The starting design was a 68-residue minibinder that laid two helices across the strands and neighbouring loops of a ubiquitin family protein from Ancylostomatidae. All structures were computed, as was every verdict on whether binding rose, fell or held; nothing was measured.

Target sequence: MSDVDDEGVPNISLKVKTTTAAYDVEVKENATVSDVKDVLVTKLNNVEKSLLCLIFSGKILKDHEKLQAHNIGDGMALHLVVRQGQQNRPSQANTTAPSQNTNNSTSNSSQPTVNVTFT

Starting binder: SISKAIIRRIINAILRIFDRLLDMLEELKKELKKSKKGTKKTIEKEIKIIKSILEALNKILIKLIDLD

This is the structural model for those sequences.
């Protein structure tokens, strides 16, 4: 009894379809999209969670949304689109084309992008 | 507005194609397991083509999701 503190909420099994395989994902029926993504992170070799995009009935599911709000239940299928986990994303790499003579080291600040203030 | 509605309709269309390709892939994998020698290479080639198409669709979906 004490080891079932999940209010006895039953699990549902979802089929998550990717480009290479379908995965069976078990979550509580009151789970959020975020919970499904957490399971997928482990199944996909710890891919970054923010790269996962779940789609159901043509709608892009947001992390805070409940599966129940989309009428997603046991035995249903979702689509997973995984963004590229590339690191060549130039964070603030202001694309100063190095083909110019801008290679004078005028800004050797090891600037971590700590001064981002745009919202 | 209209461009976002169009993007969502394109995503839906691509996902319907995606589903059909995944069903075909699953069927081909089953046929591969029981295939006779003479057809095994043909089935593997079809599987490779479908996987390549799925990867291309995935890239398109990523771009569309970024626009939405």
């Amino acid at each position: 009894m004490s080891d079932v503190d999940d209010e006895g909420v039953p699990n549902i099994s979802l089929k998550v379809k990717t480009t290479t395989a379908a995965y069976d994902v078990e979550v509580k029926e009151n789970a959020t999209v975020s919970d499904v993504k957490d399971v997928l992170v482990t199944k996909l070799n710890n891919v970054e969670k923010s790269l996962l995009c779940l789609i159901f009935s043509g709608k892009i599911l947001k992390d805070h949304e409940k599966l129940q709000a989309h009428n997603i239940g046991d035995g249903m299928a979702l689509h997973l689109v995984v963004r590229q986990g590339q690191q060549n994303r130039p964070s603030q790499a202001n694309t100063t084309a190095p083909s110019q003579n801008t290679n004078n080291s005028t800004s050797n600040s090891s600037q971590p992008t700590v001064n981002v203030t745009f919202t | 507005s209209i461009s976002k509605a169009i993007i969502r309709r394109i995503i839906n269309a691509i996902l319907r194609i995606f589903d059909r390709l995944l069903d075909m892939l699953e069927e081909l994998k089953k046929e591969l397991k029981k295939s006779k020698k003479g057809t095994k290479k043909t089935i593997e080639k079809e599987i490779k083509i479908i996987k390549s198409i799925l990867e291309a669709l995935n890239k398109i979906l990523i771009k569309l999701i970024d626009l939405d």

On binder helix 1, L15 rested on target I55 and H79, F18 on target T18, T19 and H79, and L22 on target K17. Binder D19 formed a salt bridge with target K17 and a hydrogen bond to H79, while binder N12 hydrogen-bonded to the backbone of target G58. On helix 2, N58 touched target T19, and L61, I62 and I65 surrounded target V81. Binder D66 paired with target R83. All substitutions below were made in the binder.

The first mutant combined L15A and D66N, and according to the structural model it decreased binding. No reliable pose emerged. Alanine presumably left a gap over target I55 and H79, and asparagine lacked the charge to pair with target R83, but their effects could not be separated.

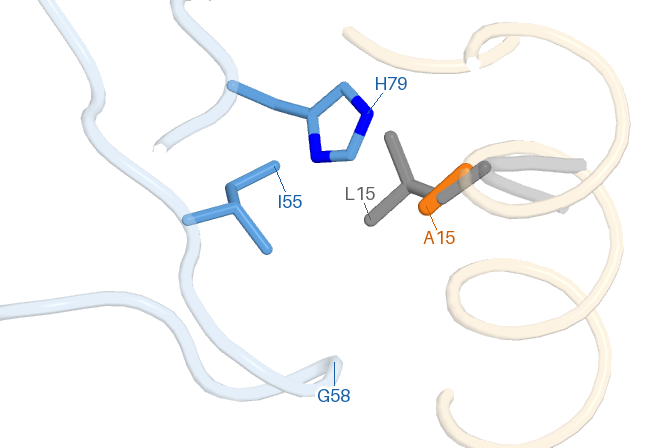
L15A, overlaid on the earlier pose beside target I55, G58 and H79, with the old side chain gray, the new one orange and target residues blue. These views use one predicted model apiece and draw its polar contacts as dashes; the discussion ignores those that don't recur across predictions.

With N58Q, predicted engagement was comparable to the best design so far. The longer amide stayed against target T19 and added hydrogen bonds to it and to the V82 backbone. These brought no clear benefit here, and asparagine was retained.

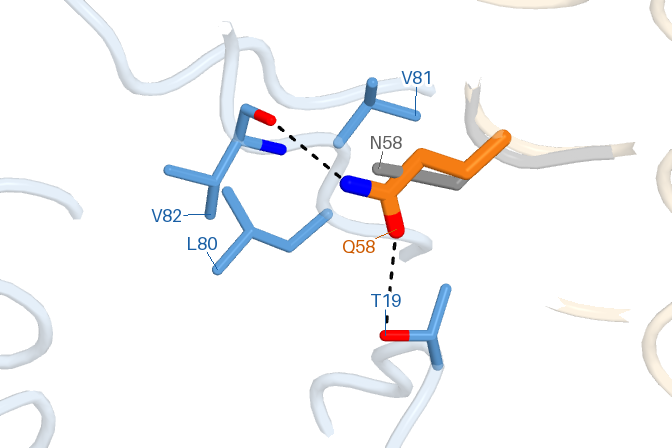
N58Q with target T19, L80, V81 and V82.

E55R presumably left the binder on par with the starting design. Neither side chain touched the target consistently, which may explain why reversing a charge on helix 2 mattered so little.

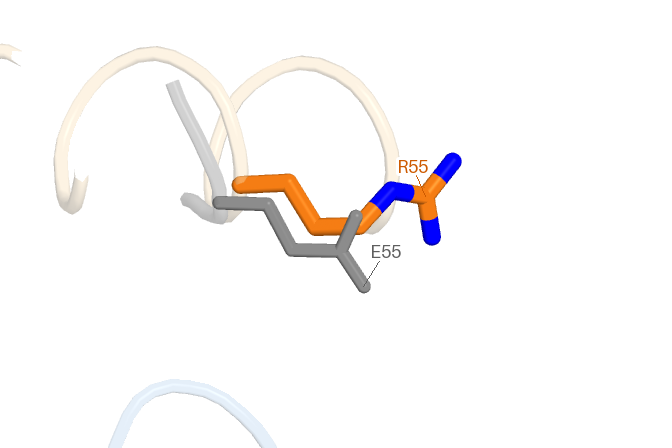
E55R, with no target residue near enough to draw.

K59M left modelled binding unaffected. Neither lysine nor methionine found a lasting partner on the target from this helix 2 position, and the starting design remained the reference.

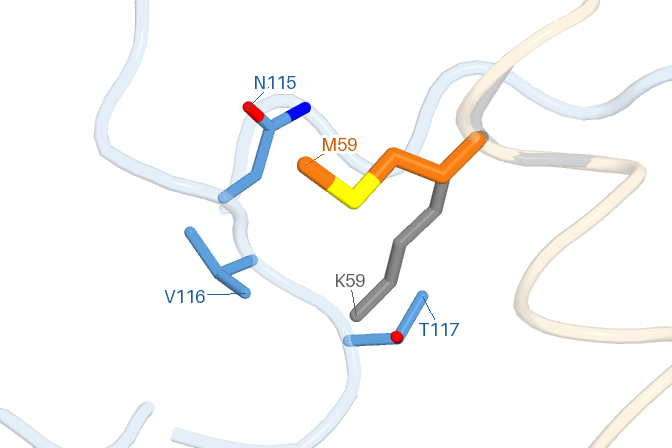
K59M, with the old binder overlaid on the new pose, and target N115, V116 and T117.

F18Y gave about the same predicted engagement. Tyrosine preserved the ring's contacts with target T18, T19 and H79 and added a hydrogen bond to the T19 backbone. The hydroxyl may have gained only what it gave up by leaving water.

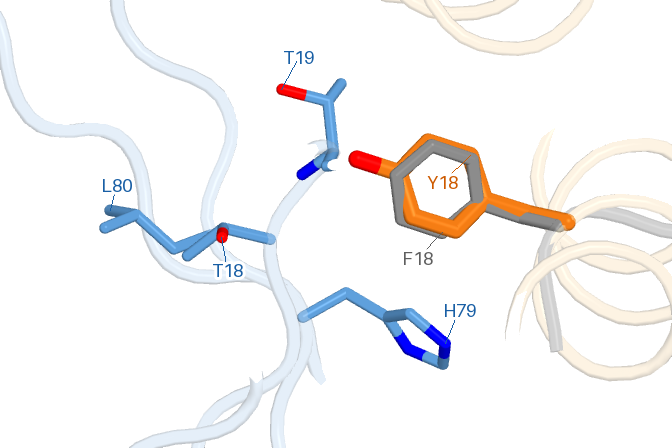
F18Y, with the old binder overlaid on the new pose, and target T18, T19, H79 and L80.

D19E was predicted to make an inferior binder, and the complex could no longer be placed with confidence. Aspartate had engaged both target K17 and H79. Glutamate carried the same charge, so the likely problem was reach: one extra methylene could have moved the carboxylate out of register.

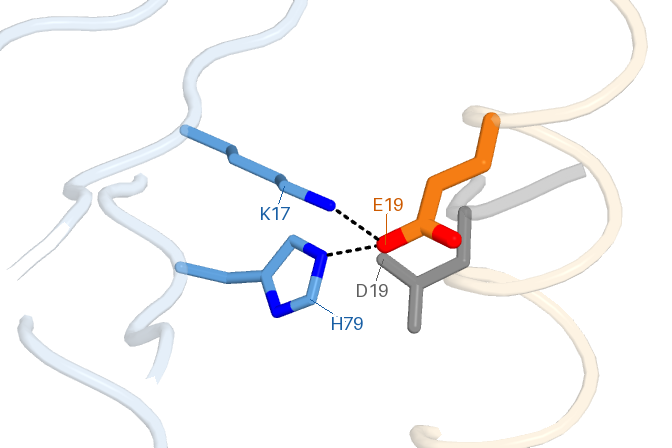
D19E with target K17 and H79.

According to the model, N58D decreased binding. Asparagine had lain against target T19, whereas the mutant had no dependable pose. Since both amides had been tolerated, a negative charge that cannot donate hydrogen bonds probably suited this spot poorly.

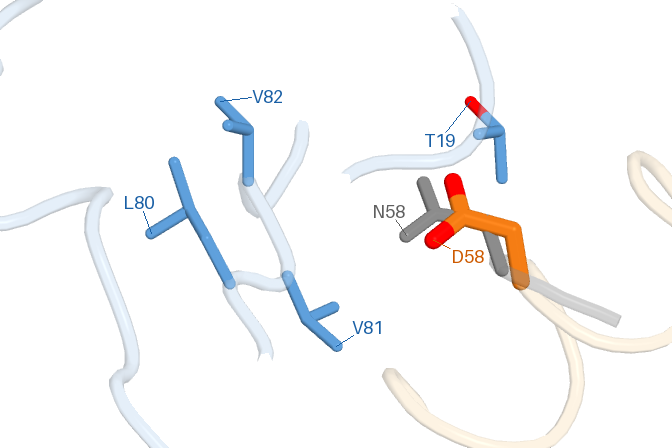
N58D with target T19, L80, V81 and V82.

Pairing L15A with N58I reduced predicted engagement sharply and left the pose uncertain. The pair shrank the side chain over target I55 and H79 and put a branched hydrocarbon where an amide had met target T19. Both L15A mutants had fared poorly, but neither tested it alone.

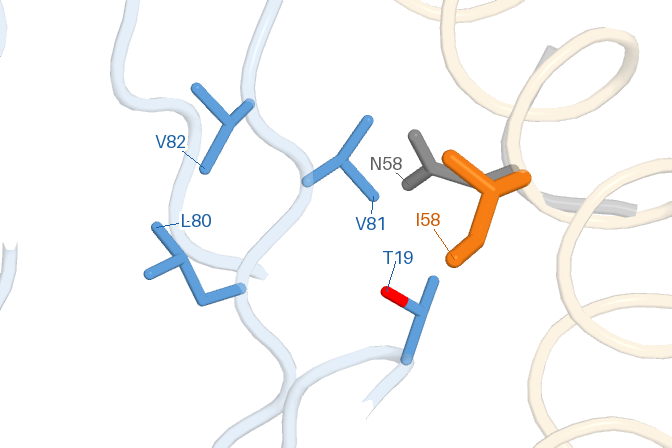
N58I, overlaid on the earlier pose, with target T19, L80, V81 and V82.

L61E was expected to bind less well than the best design so far. Leucine had covered target V81, and with glutamate the model found no convincing arrangement. Burying a carboxylate against valine would strip away its water and offer no partner in return.

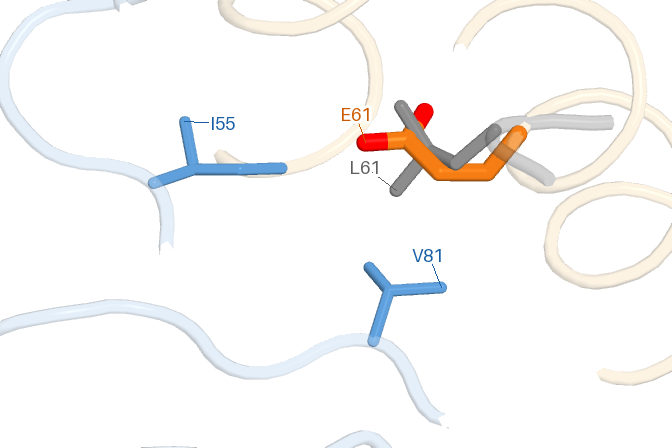
L61E with target I55 and V81.

D68E left computed binding essentially unchanged and was not adopted. Either acid at the binder's end leaned on target I60. Binder R8 also came close to the like-charged target K59, with no evident net cost.

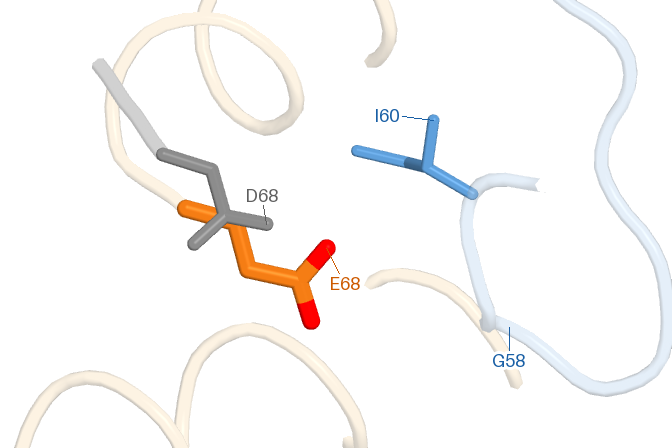
D68E with target G58 and I60.

F18W improved predicted engagement and became the best design so far. Tryptophan kept the contacts with target T18, T19 and H79 and hydrogen-bonded to the T18 backbone. Elsewhere, binder K29 and N58 gained hydrogen bonds to the backbones of target T20 and V82, respectively. Tyrosine had also added a backbone bond, without benefit, so the larger ring and the way it seated both helices were the likelier explanation.

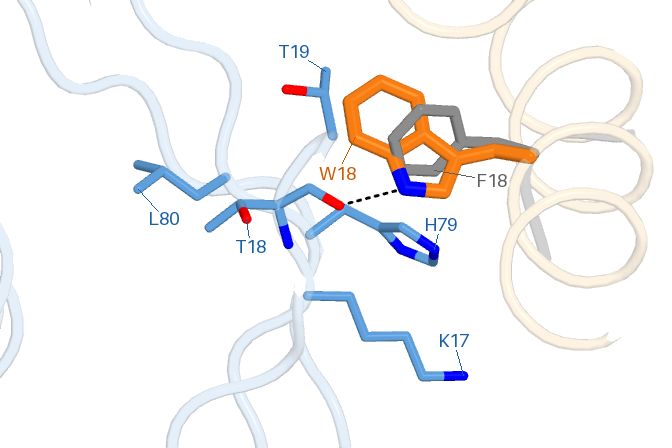
F18W with target K17, T18, T19, H79 and L80.

L22F together with L61R was predicted to make a far inferior binder, and no trustworthy pose was found. Phenylalanine may have crowded target K17, where leucine had fitted. Arginine against target V81 would bury a charge, as L61E presumably had. Either or both could have been responsible.

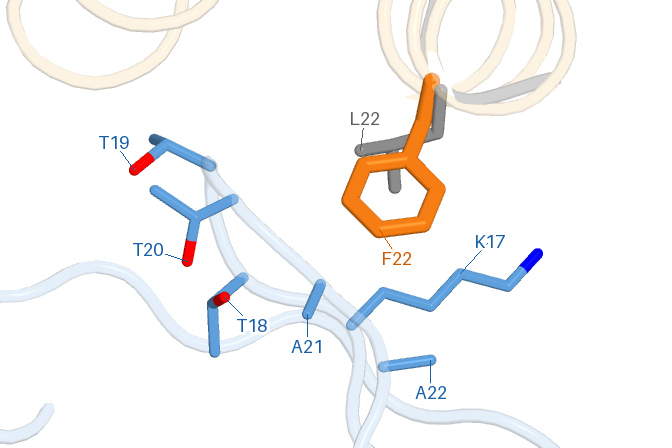
L22F, overlaid on the earlier pose, with target K17, T18, T19, T20, A21 and A22.

In the model, D68N neither raised nor lowered binding appreciably. Asparagine still touched target I60, although binder K29 lost its bond to the target T20 backbone. The charge at the binder's end appeared dispensable, and the design stayed as it was.

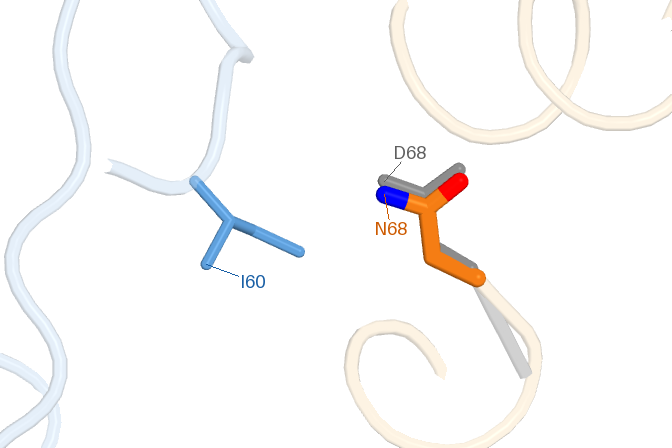
D68N with target I60.

N58Q, now made alongside W18, improved predicted engagement and was carried forward. Glutamine kept asparagine's contact with target T19 and its bond to the V82 backbone, and also reached V81, while binder I65 lost touch with target I55. The same substitution had been neutral beside F18, suggesting that tryptophan had positioned the helices to make use of the extra length.

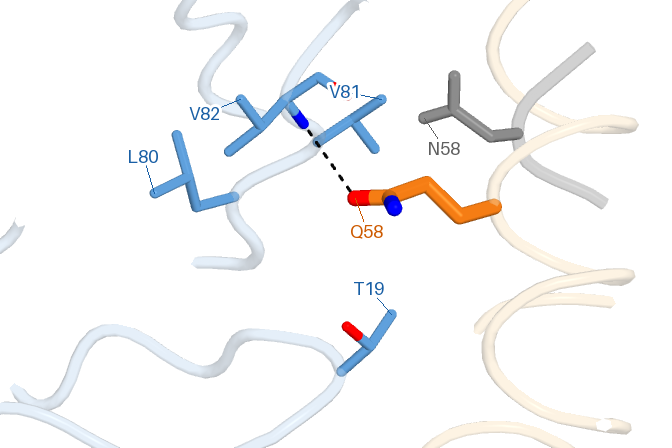
N58Q in the W18 binder, with target T19, L80, V81 and V82.

I65M with D66N presumably made the binder inferior to the best design so far. Methionine kept the contacts with target C53, I60 and V81 and regained I55, and binder D19 settled against target K17. However, N66 only grazed target R83, and binder I62 lost contact with it too. The missing salt bridge was a plausible cause, though neither substitution was isolated.

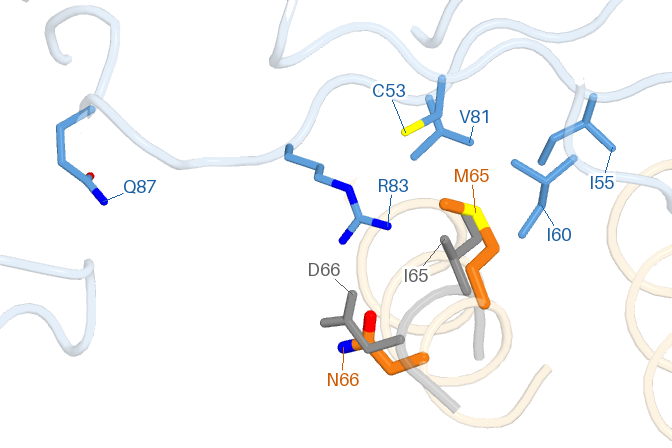
I65M and D66N with target C53, I55, I60, V81, R83 and Q87.

E55R, tested in the W18 and Q58 design, decreased modelled binding. By this stage binder E55 hydrogen-bonded to target T19, and arginine made no lasting contact in its place. The position had joined the interface, which probably explained why a once harmless change now had a cost.

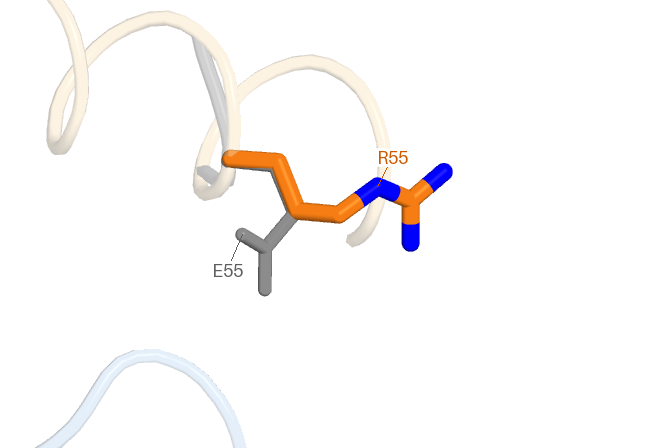
E55R, with the old binder overlaid on the new pose and no target residue near enough to draw.

N12L plus K29R improved predicted engagement, giving a new best design so far. Leucine traded a hydrogen bond to the target G58 backbone for packing against S57 and G58. Farther along helix 1, arginine bonded to the backbone of target T20, which lysine had only brushed. Binder D19 also gained packing on target K17. Both substitutions were kept, and their shares of the gain remained unknown.

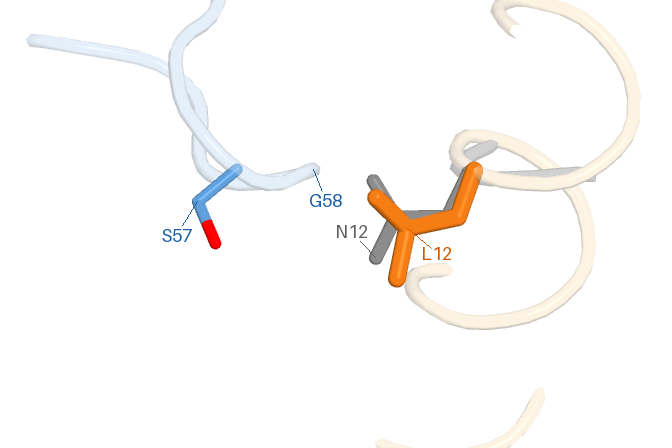
N12L with target S57 and G58.

I11R was predicted to give an inferior binder. Isoleucine had lain against target G58, whereas arginine bonded to that residue's backbone and touched I60. The new contacts did not explain the loss, though a positive charge near target K59 may have been unwelcome.

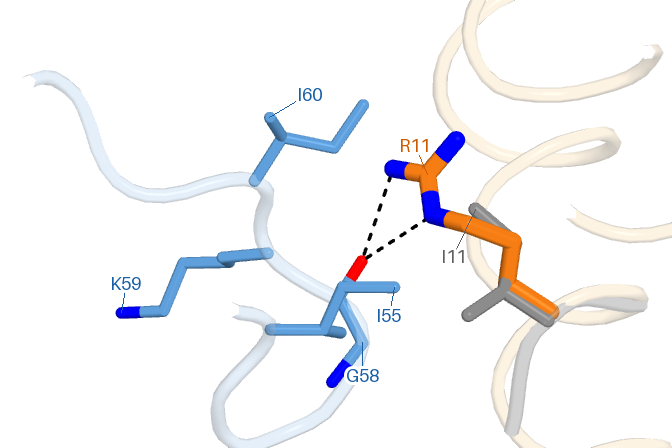
I11R with target I55, G58, K59 and I60.

E55R, made in the design carrying L12 and R29, decreased binding according to the model. Glutamate had both packed against target T19 and hydrogen-bonded to it, and arginine sustained neither interaction. This supported the view that E55 had become a useful contact.

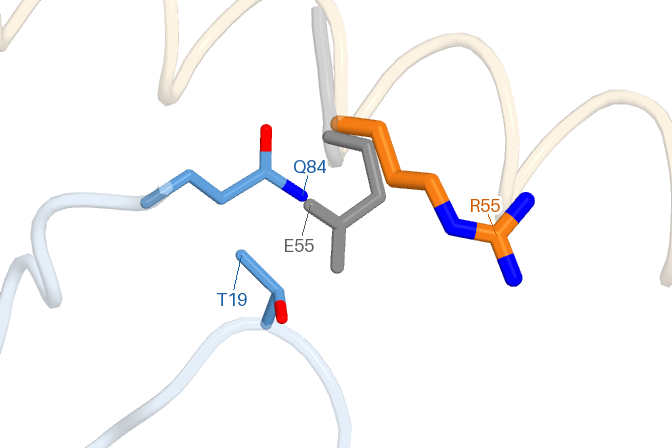
E55R with target T19 and Q84.

The best design overall carried N12L, F18W, K29R and N58Q. It was predicted to bind far better than the starting design, with a confidently modelled interface.

Final binder: SISKAIIRRIILAILRIWDRLLDMLEELRKELKKSKKGTKKTIEKEIKIIKSILEALQKILIKLIDLD

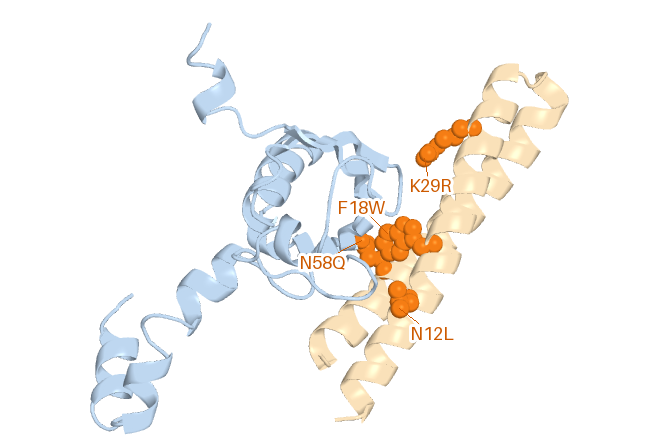
The whole final complex, with the target pale blue, the binder pale orange and the side chains that differ from the start as orange spheres.

The predictions favored a hydrophobic centre over target H79 and V81. Tryptophan at binder position 18 did better than the smaller rings, while binder L15, L61, I62 and I65 supplied the surrounding packing. Binder I11 and L12 covered the turn at target S57 and G58, and L22 lay against target K17, although L12 arrived only together with R29.

Around this centre, the models preferred polar groups of the right length. These were the short D19 for target K17 and H79, Q58 for the target V82 backbone once W18 was present, and E55 for target T19. Binder D66 paired with target R83, and R29 reached the target T20 backbone. Binder positions 59 and 68 tolerated the changes tried.

The predictions argued against lengthening binder D19, placing an acid at 58 or 61, and using arginine at 11 or, once it met target T19, at 55. Shrinking L15, neutralizing D66 and introducing I58, F22, R61 or M65 were suspect only as members of pairs. Extra hydrogen bonds did not reliably improve predicted binding, and a substitution's value could change as the interface around it changed.